# Fitting a nanobody to a cupin domain

How can one binder satisfy a surface that mixes greasy side chains, exposed backbone and charged groups? This site on a cupin domain-containing protein from Bacteroidaceae presents all three, along an isoleucine- and threonine-rich loop and the neighbouring strands. All structures and outcomes here are computed, with no affinity measurements behind them.

Target: MEQKDHAYHKKNIKKLPIIITTHGIGEKRVLLNSQETSTPLTQIAVTRLKAGEAAEEHLHPTMEEFFLFQKGDASMTVGKEQITCSSGDFISIPANTLHSLKAITDIEIITIGCAIH

Starting nanobody: EVQLVESGGGVVQPGGSLRLSCAASGFTSDNYIPYWYRQAAGIERELIAAINPRDKKYYVDSVKGRFTISRDNSENTMYLQMNSLRAEDTGLYYCARFEITDGWDDDYFIVNFSWGQGTLVTVSS

Numbering is sequential along each chain, with no antibody scheme applied. Substitutions are made in the template, meaning the best design so far.

## Variant 1

Would ordering F98Y, Y108T and F109H be expected to give me a better binder? In the binder's CDR3, Phe98 rests on target Ile19, and Phe109 on target Thr42 and Met63. Tyr108 fits against target Gln43, Met63, Glu65 and Gly113, hydrogen-bonding to the glutamate.

No, the prediction is a worse binder, with no reliable placement. Threonine is probably too short to fill the tyrosine's space, though any of the three substitutions may contribute.

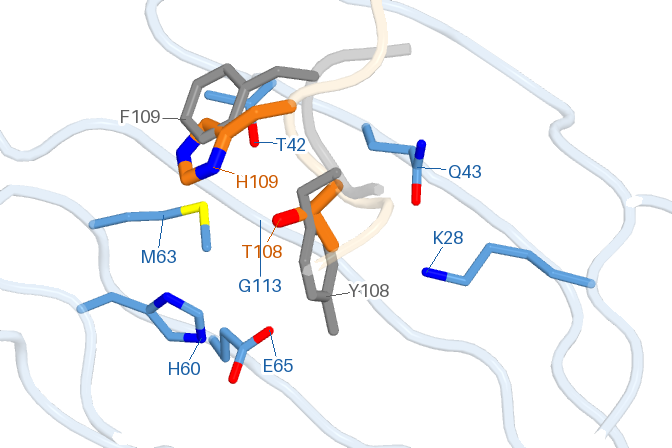
Y108T and F109H, old side chains gray and new ones orange, with target residues including Thr42, Met63 and Glu65 in blue. These views use one predicted model apiece and draw its polar contacts as dashes; the text follows the consensus of the predictions, so the two can differ.

## Variant 2

May I ask whether Y108S with N112T is bad news for modelled binding? Binder Tyr108 hydrogen-bonds to target Glu65, and Asn112, also in CDR3, to target Gln35.

Yes, predicted binding is far worse, and the pose is uncertain. Serine keeps a hydroxyl but presumably cannot deliver it to the glutamate without the ring's reach.

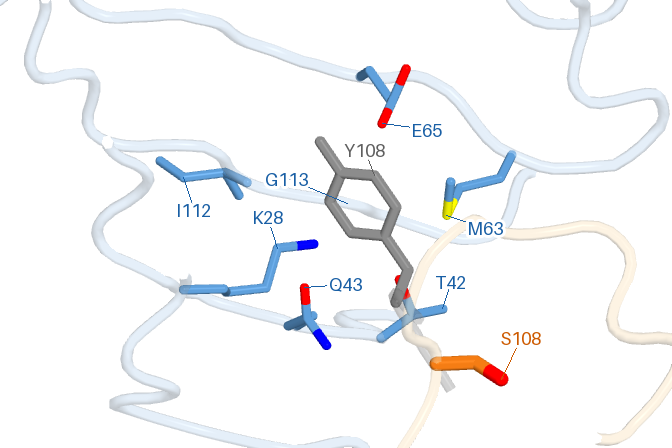
Y108S beside target Gln43, Met63 and Glu65.

## Variant 3

In which direction, if any, do F98W and F109Y move computed binding? Binder Phe98 contacts target Ile19, while Phe109 contacts target Thr42 and Met63.

Predicted binding stays about level, so the template stands. Trp98 reaches target Val30 as well as Ile19, while Tyr109 keeps target Thr42 but loses Met63. Both positions seem to accept a larger aromatic.

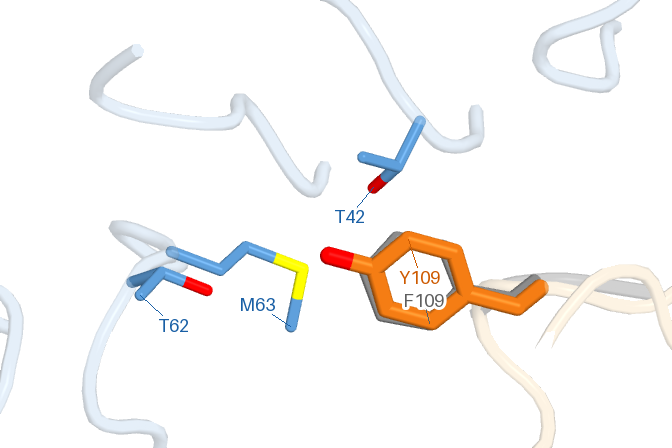
F109Y beside target Thr42, Thr62 and Met63.

## Variant 4

Is a variant with F98S, D107R and F113Y predicted to bind worse than the template? In CDR3, Phe98 lies on target Ile19 and Phe113 on target Pro17. Binder Asp107 forms a salt bridge with target Lys28 and hydrogen bonds with target Thr22 and Gln43.

Yes, it is computed to be far worse, and no convincing complex emerges. Arginine likely fits poorly where a short acid accepts a backbone hydrogen bond near a lysine. Losing the ring at position 98 may also matter.

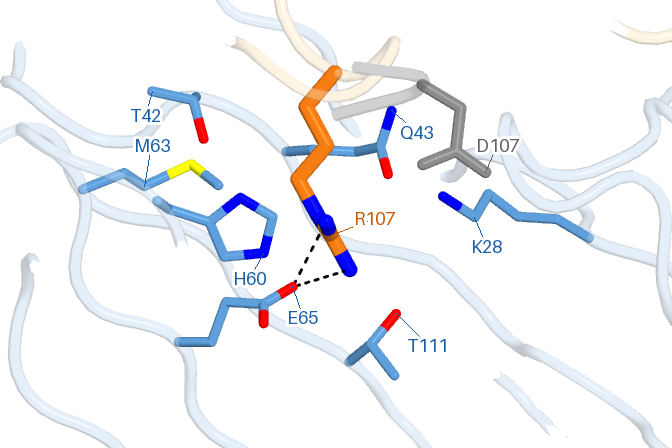
D107R beside target Lys28, Gln43 and Glu65.

## Variant 5

How do N52T and F98R alter recognition of the target? Asn52 in CDR2 hydrogen-bonds to the backbone of target Thr22, and binder Phe98 covers target Ile19.

Predicted recognition improves, and this becomes the template. Thr52 sits against target Gly24, and Arg98 hydrogen-bonds to target Thr22. Elsewhere, binder Trp104 shifts from target Thr62 to His23 and Glu56, and binder Asp107 loses its salt bridge. Arginine's long polar reach may suit the loop, but neither substitution is tested alone.

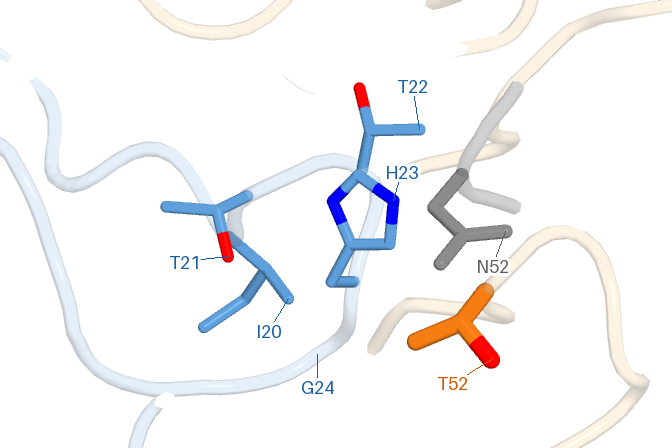
N52T beside the target loop from Ile20 to Gly24.

## Variant 6

Would I get a better predicted binder by ordering I33L and T101V? Ile33 in CDR1 grazes target Ile20, Thr21 and Thr22, while Thr101 in CDR3 has no consistent partner.

No, a far worse one is predicted. Leu33 brushes only target Thr22, Val101 remains unengaged, and binder Trp104 loses target Glu56. These small shifts do not explain so large a drop.

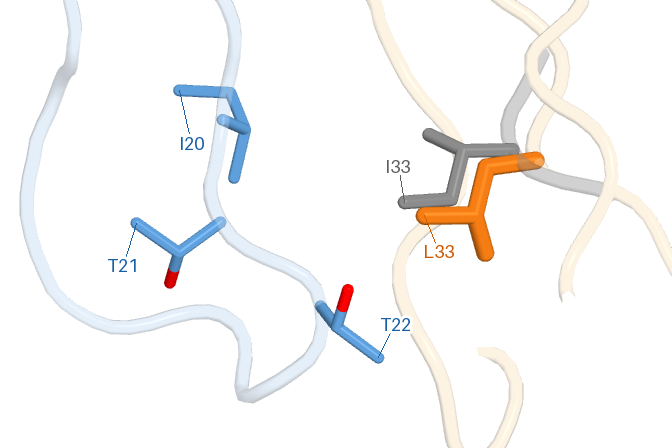
I33L beside target Ile20, Thr21 and Thr22.

## Variant 7

Could you tell me whether T101G with V111P is bad news for predicted binding? Binder Thr101 makes no lasting contact, and Val111 in CDR3 leans on target Asn33 and Gln35.

Yes, modelled binding is worse. Pro111 keeps both partners, but binder Trp104, Tyr108 and Phe109 lose target Glu56, Ile112 and Ser34, respectively. Glycine may loosen CDR3, although proline's share cannot be separated.

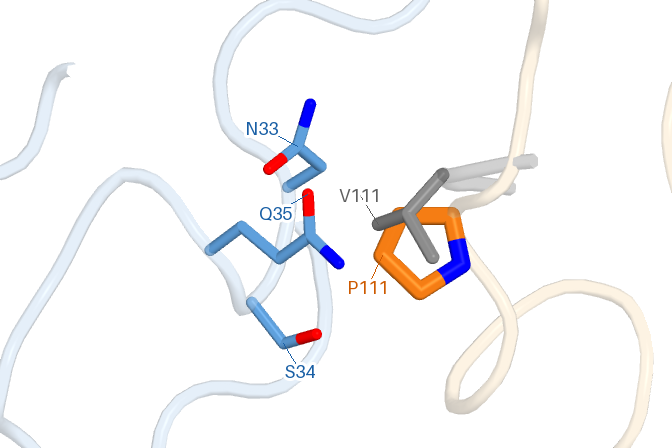
V111P beside target Asn33, Ser34 and Gln35.

## Variant 8

Which way, if at all, does computed binding go with T52S, D107L and Y108H? Binder Thr52 touches target Gly24, Asp107 hydrogen-bonds to target Thr22, Lys28 and Gln43, and Tyr108 to target Glu65.

Predicted binding goes sharply downward, leaving no trustworthy pose. Leucine's side chain cannot accept aspartate's hydrogen bonds, and the smaller ring at position 108 may compound the loss.

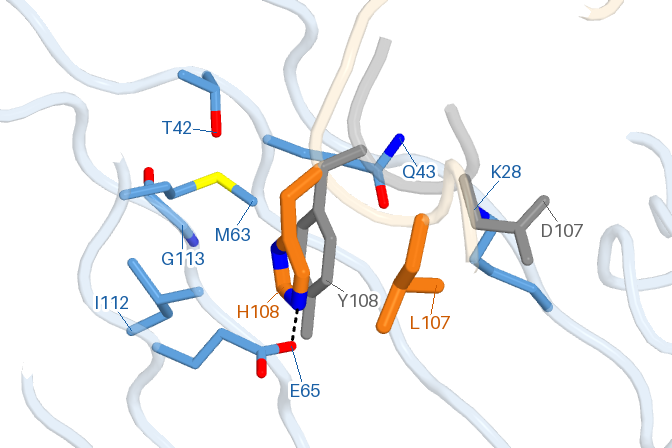
Y108H and D107L beside target Lys28, Gln43 and Glu65.

## Variant 9

Is the G103D, Y108H and F113L variant predicted to be a weaker binder than the template? In CDR3, Gly103 skims target His23 and Phe113 now rests on target Ile19. Tyr108 nestles among target Gln43, His60, Met63, Glu65, Ile112 and Gly113.

Yes, it is expected to be weaker. Asp103 grazes target Thr22, Leu113 retains target Ile19, and binder Arg98 loses its bond to target Thr22. His108 hydrogen-bonds to target Glu65 and Thr42 but packs only against Met63 and Glu65, suggesting that tyrosine's bulk matters alongside its hydrogen bond.

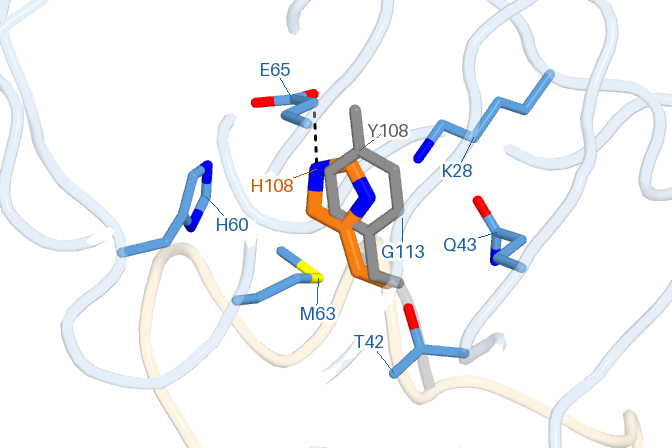
Y108H beside target Thr42, Met63 and Glu65.

## Variant 10

What do P53S, W104D and D107P do to recognition? Pro53 in CDR2 and Asp107 in CDR3 both meet target Thr22, while binder Trp104 spreads over target His23, Ala55, Glu56 and His58.

Computed recognition worsens greatly, and the binder cannot be placed with confidence. Proline at position 107 is a plausible cause, since it removes both the carboxylate and the backbone NH.

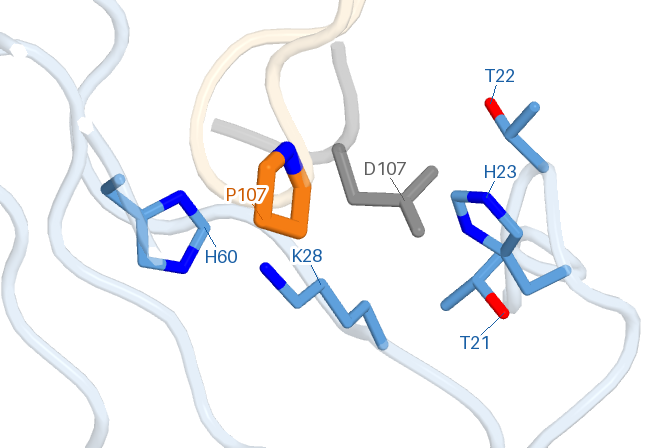
D107P, overlaid on the template's pose, beside target Thr21, Thr22 and Lys28.

## Variant 11

Would ordering Y35L, R54N and D105L be expected to improve on my current binder? Tyr35 in CDR1 covers target Ile19 and Ile20 and hydrogen-bonds to the latter's backbone. Arg54 in CDR2 lacks a regular partner, and Asp105 in CDR3 hydrogen-bonds to target His60.

No, the prediction is far worse, with no dependable pose. Both leucines remove hydrogen-bonding groups, and either loss could be responsible.

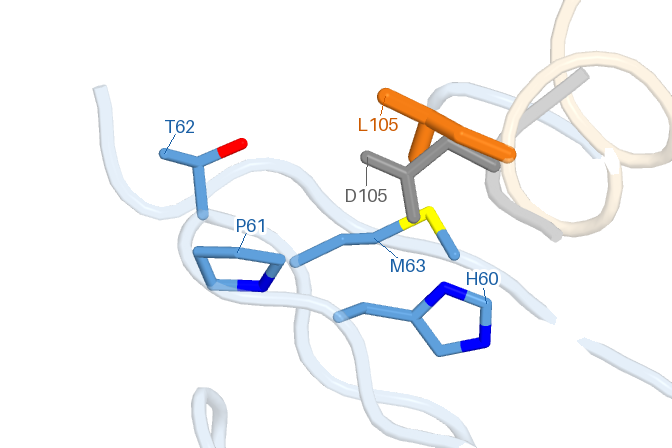
D105L beside target His60, Pro61 and Thr62.

## Variant 12

If you don't mind my asking, are W104D and F109Y bad news for modelled binding? Binder Trp104 lies across target His23, Ala55, Glu56 and His58, and Phe109 against target Ser34 and Thr42.

No, the prediction is good news, and both substitutions enter the template. Asp104 has no stable contact, Tyr109 keeps both partners, and binder Ile33 settles onto target Thr22 as binder Arg98 loses its bond there. The tryptophan's packing appears dispensable, and aspartate may be comfortable facing water, but the contacts do not clearly explain the gain.

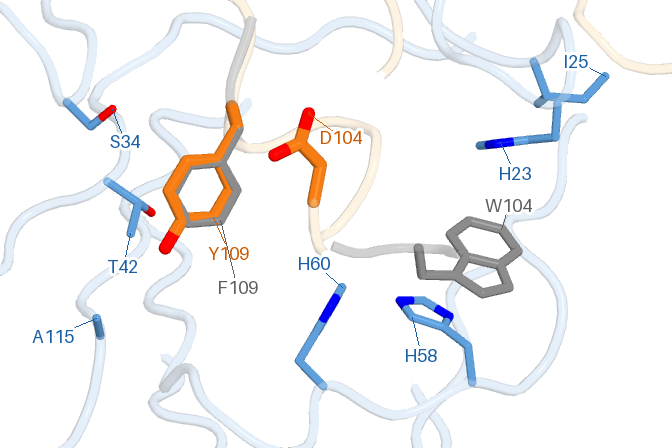
F109Y and W104D with target His23, Ser34, Thr42 and His58.

## Variant 13

With R54P and Y109F, what is the direction of any change in computed binding? Binder Arg54 has no persistent contact, and Tyr109 touches target Ser34 and Thr42.

Little change is predicted either way, and the template is kept. Pro54 is likewise unengaged and Phe109 holds the same partners, so the tyrosine's hydroxyl probably adds little.

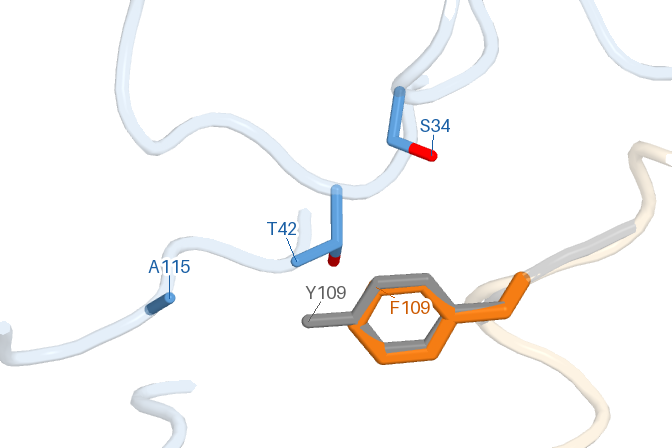
Y109F beside target Ser34, Thr42 and Ala115.

## Variant 14

Is modelled binding worse with D106L and D107S than with the template? Binder Asp106 only skims target Thr22, whereas Asp107 hydrogen-bonds to that threonine's backbone and side chain.

Yes, it is predicted to be far worse, and the pose is unresolved. Serine probably cannot reproduce the carboxylate's grip, though replacing the adjacent acid with leucine may also hurt.

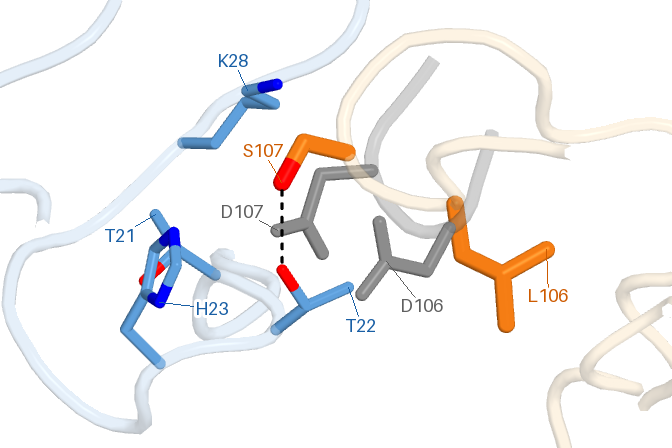
D107S and D106L beside target Thr21, Thr22 and Lys28.

## Variant 15

How does recognition respond to I100L, V111P and F113L? In CDR3, Ile100 brushes target Thr22, Val111 rests on target Asn33 and Gln35, and Phe113 on target Ile19.

Modelled recognition improves, and all three are carried forward. Leu100 and Leu113 keep the old contacts, while Pro111 touches its partners only lightly. Binder Asn112 gains a hydrogen bond to target Asn33, and Tyr109 loses target Ser34. Proline may reposition its neighbour, but V111P and F113L each also appear in a losing variant, so any benefit may depend on context.

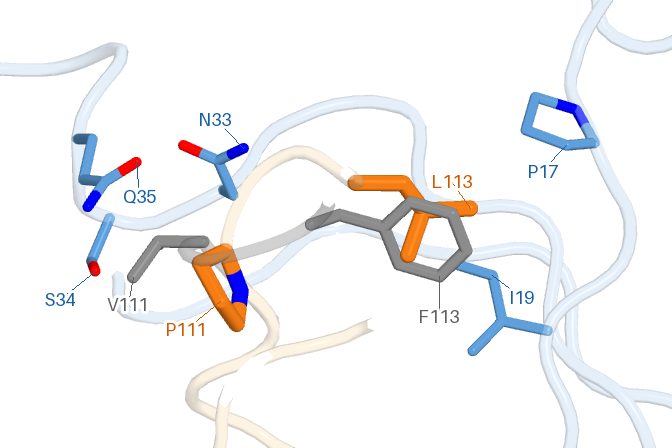
V111P and F113L beside target Ile19, Asn33 and Gln35.

## What does this target want from a binder?

The best design is variant 15, which combines N52T, F98R, I100L, W104D, F109Y, V111P and F113L. It is predicted to bind far better than the start, with moderate confidence in the modelled interface.

Final nanobody: EVQLVESGGGVVQPGGSLRLSCAASGFTSDNYIPYWYRQAAGIERELIAAITPRDKKYYVDSVKGRFTISRDNSENTMYLQMNSLRAEDTGLYYCARRELTDGDDDDYYIPNLSWGQGTLVTVSS

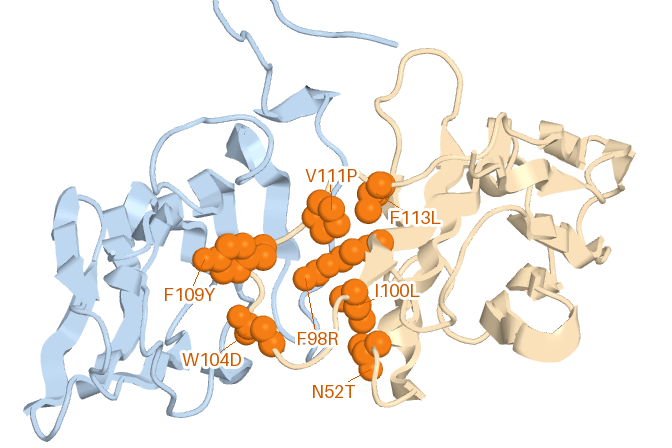
The final complex, with the target pale blue, the binder pale orange and side chains that differ from the start as orange spheres.

The predictions favor keeping binder Asp107, a short acid gripping target Thr22, and Tyr108, a large ring whose hydroxyl reaches target Glu65. Every variant replacing either fares worse, although each carries other substitutions too.

The favored models also cover the target's Pro17 to Ile20 stretch with hydrophobic and aromatic side chains, including binder Ile33, Leu47, Tyr58, Leu113 and Trp115. Binder Tyr35, Tyr37 and Arg98 hydrogen-bond to that stretch's backbone. Binder position 109 appears to accept either phenylalanine or tyrosine, and position 104 needs no ring.

The predictions argue against shrinking binder Tyr108 or removing the carboxylate of Asp107. More tentatively, they discourage trading the polar groups of binder Tyr35 and Asp105 for leucine, or disturbing binder Ile33 and Thr101, even though the threonine has no consistent contact with the target.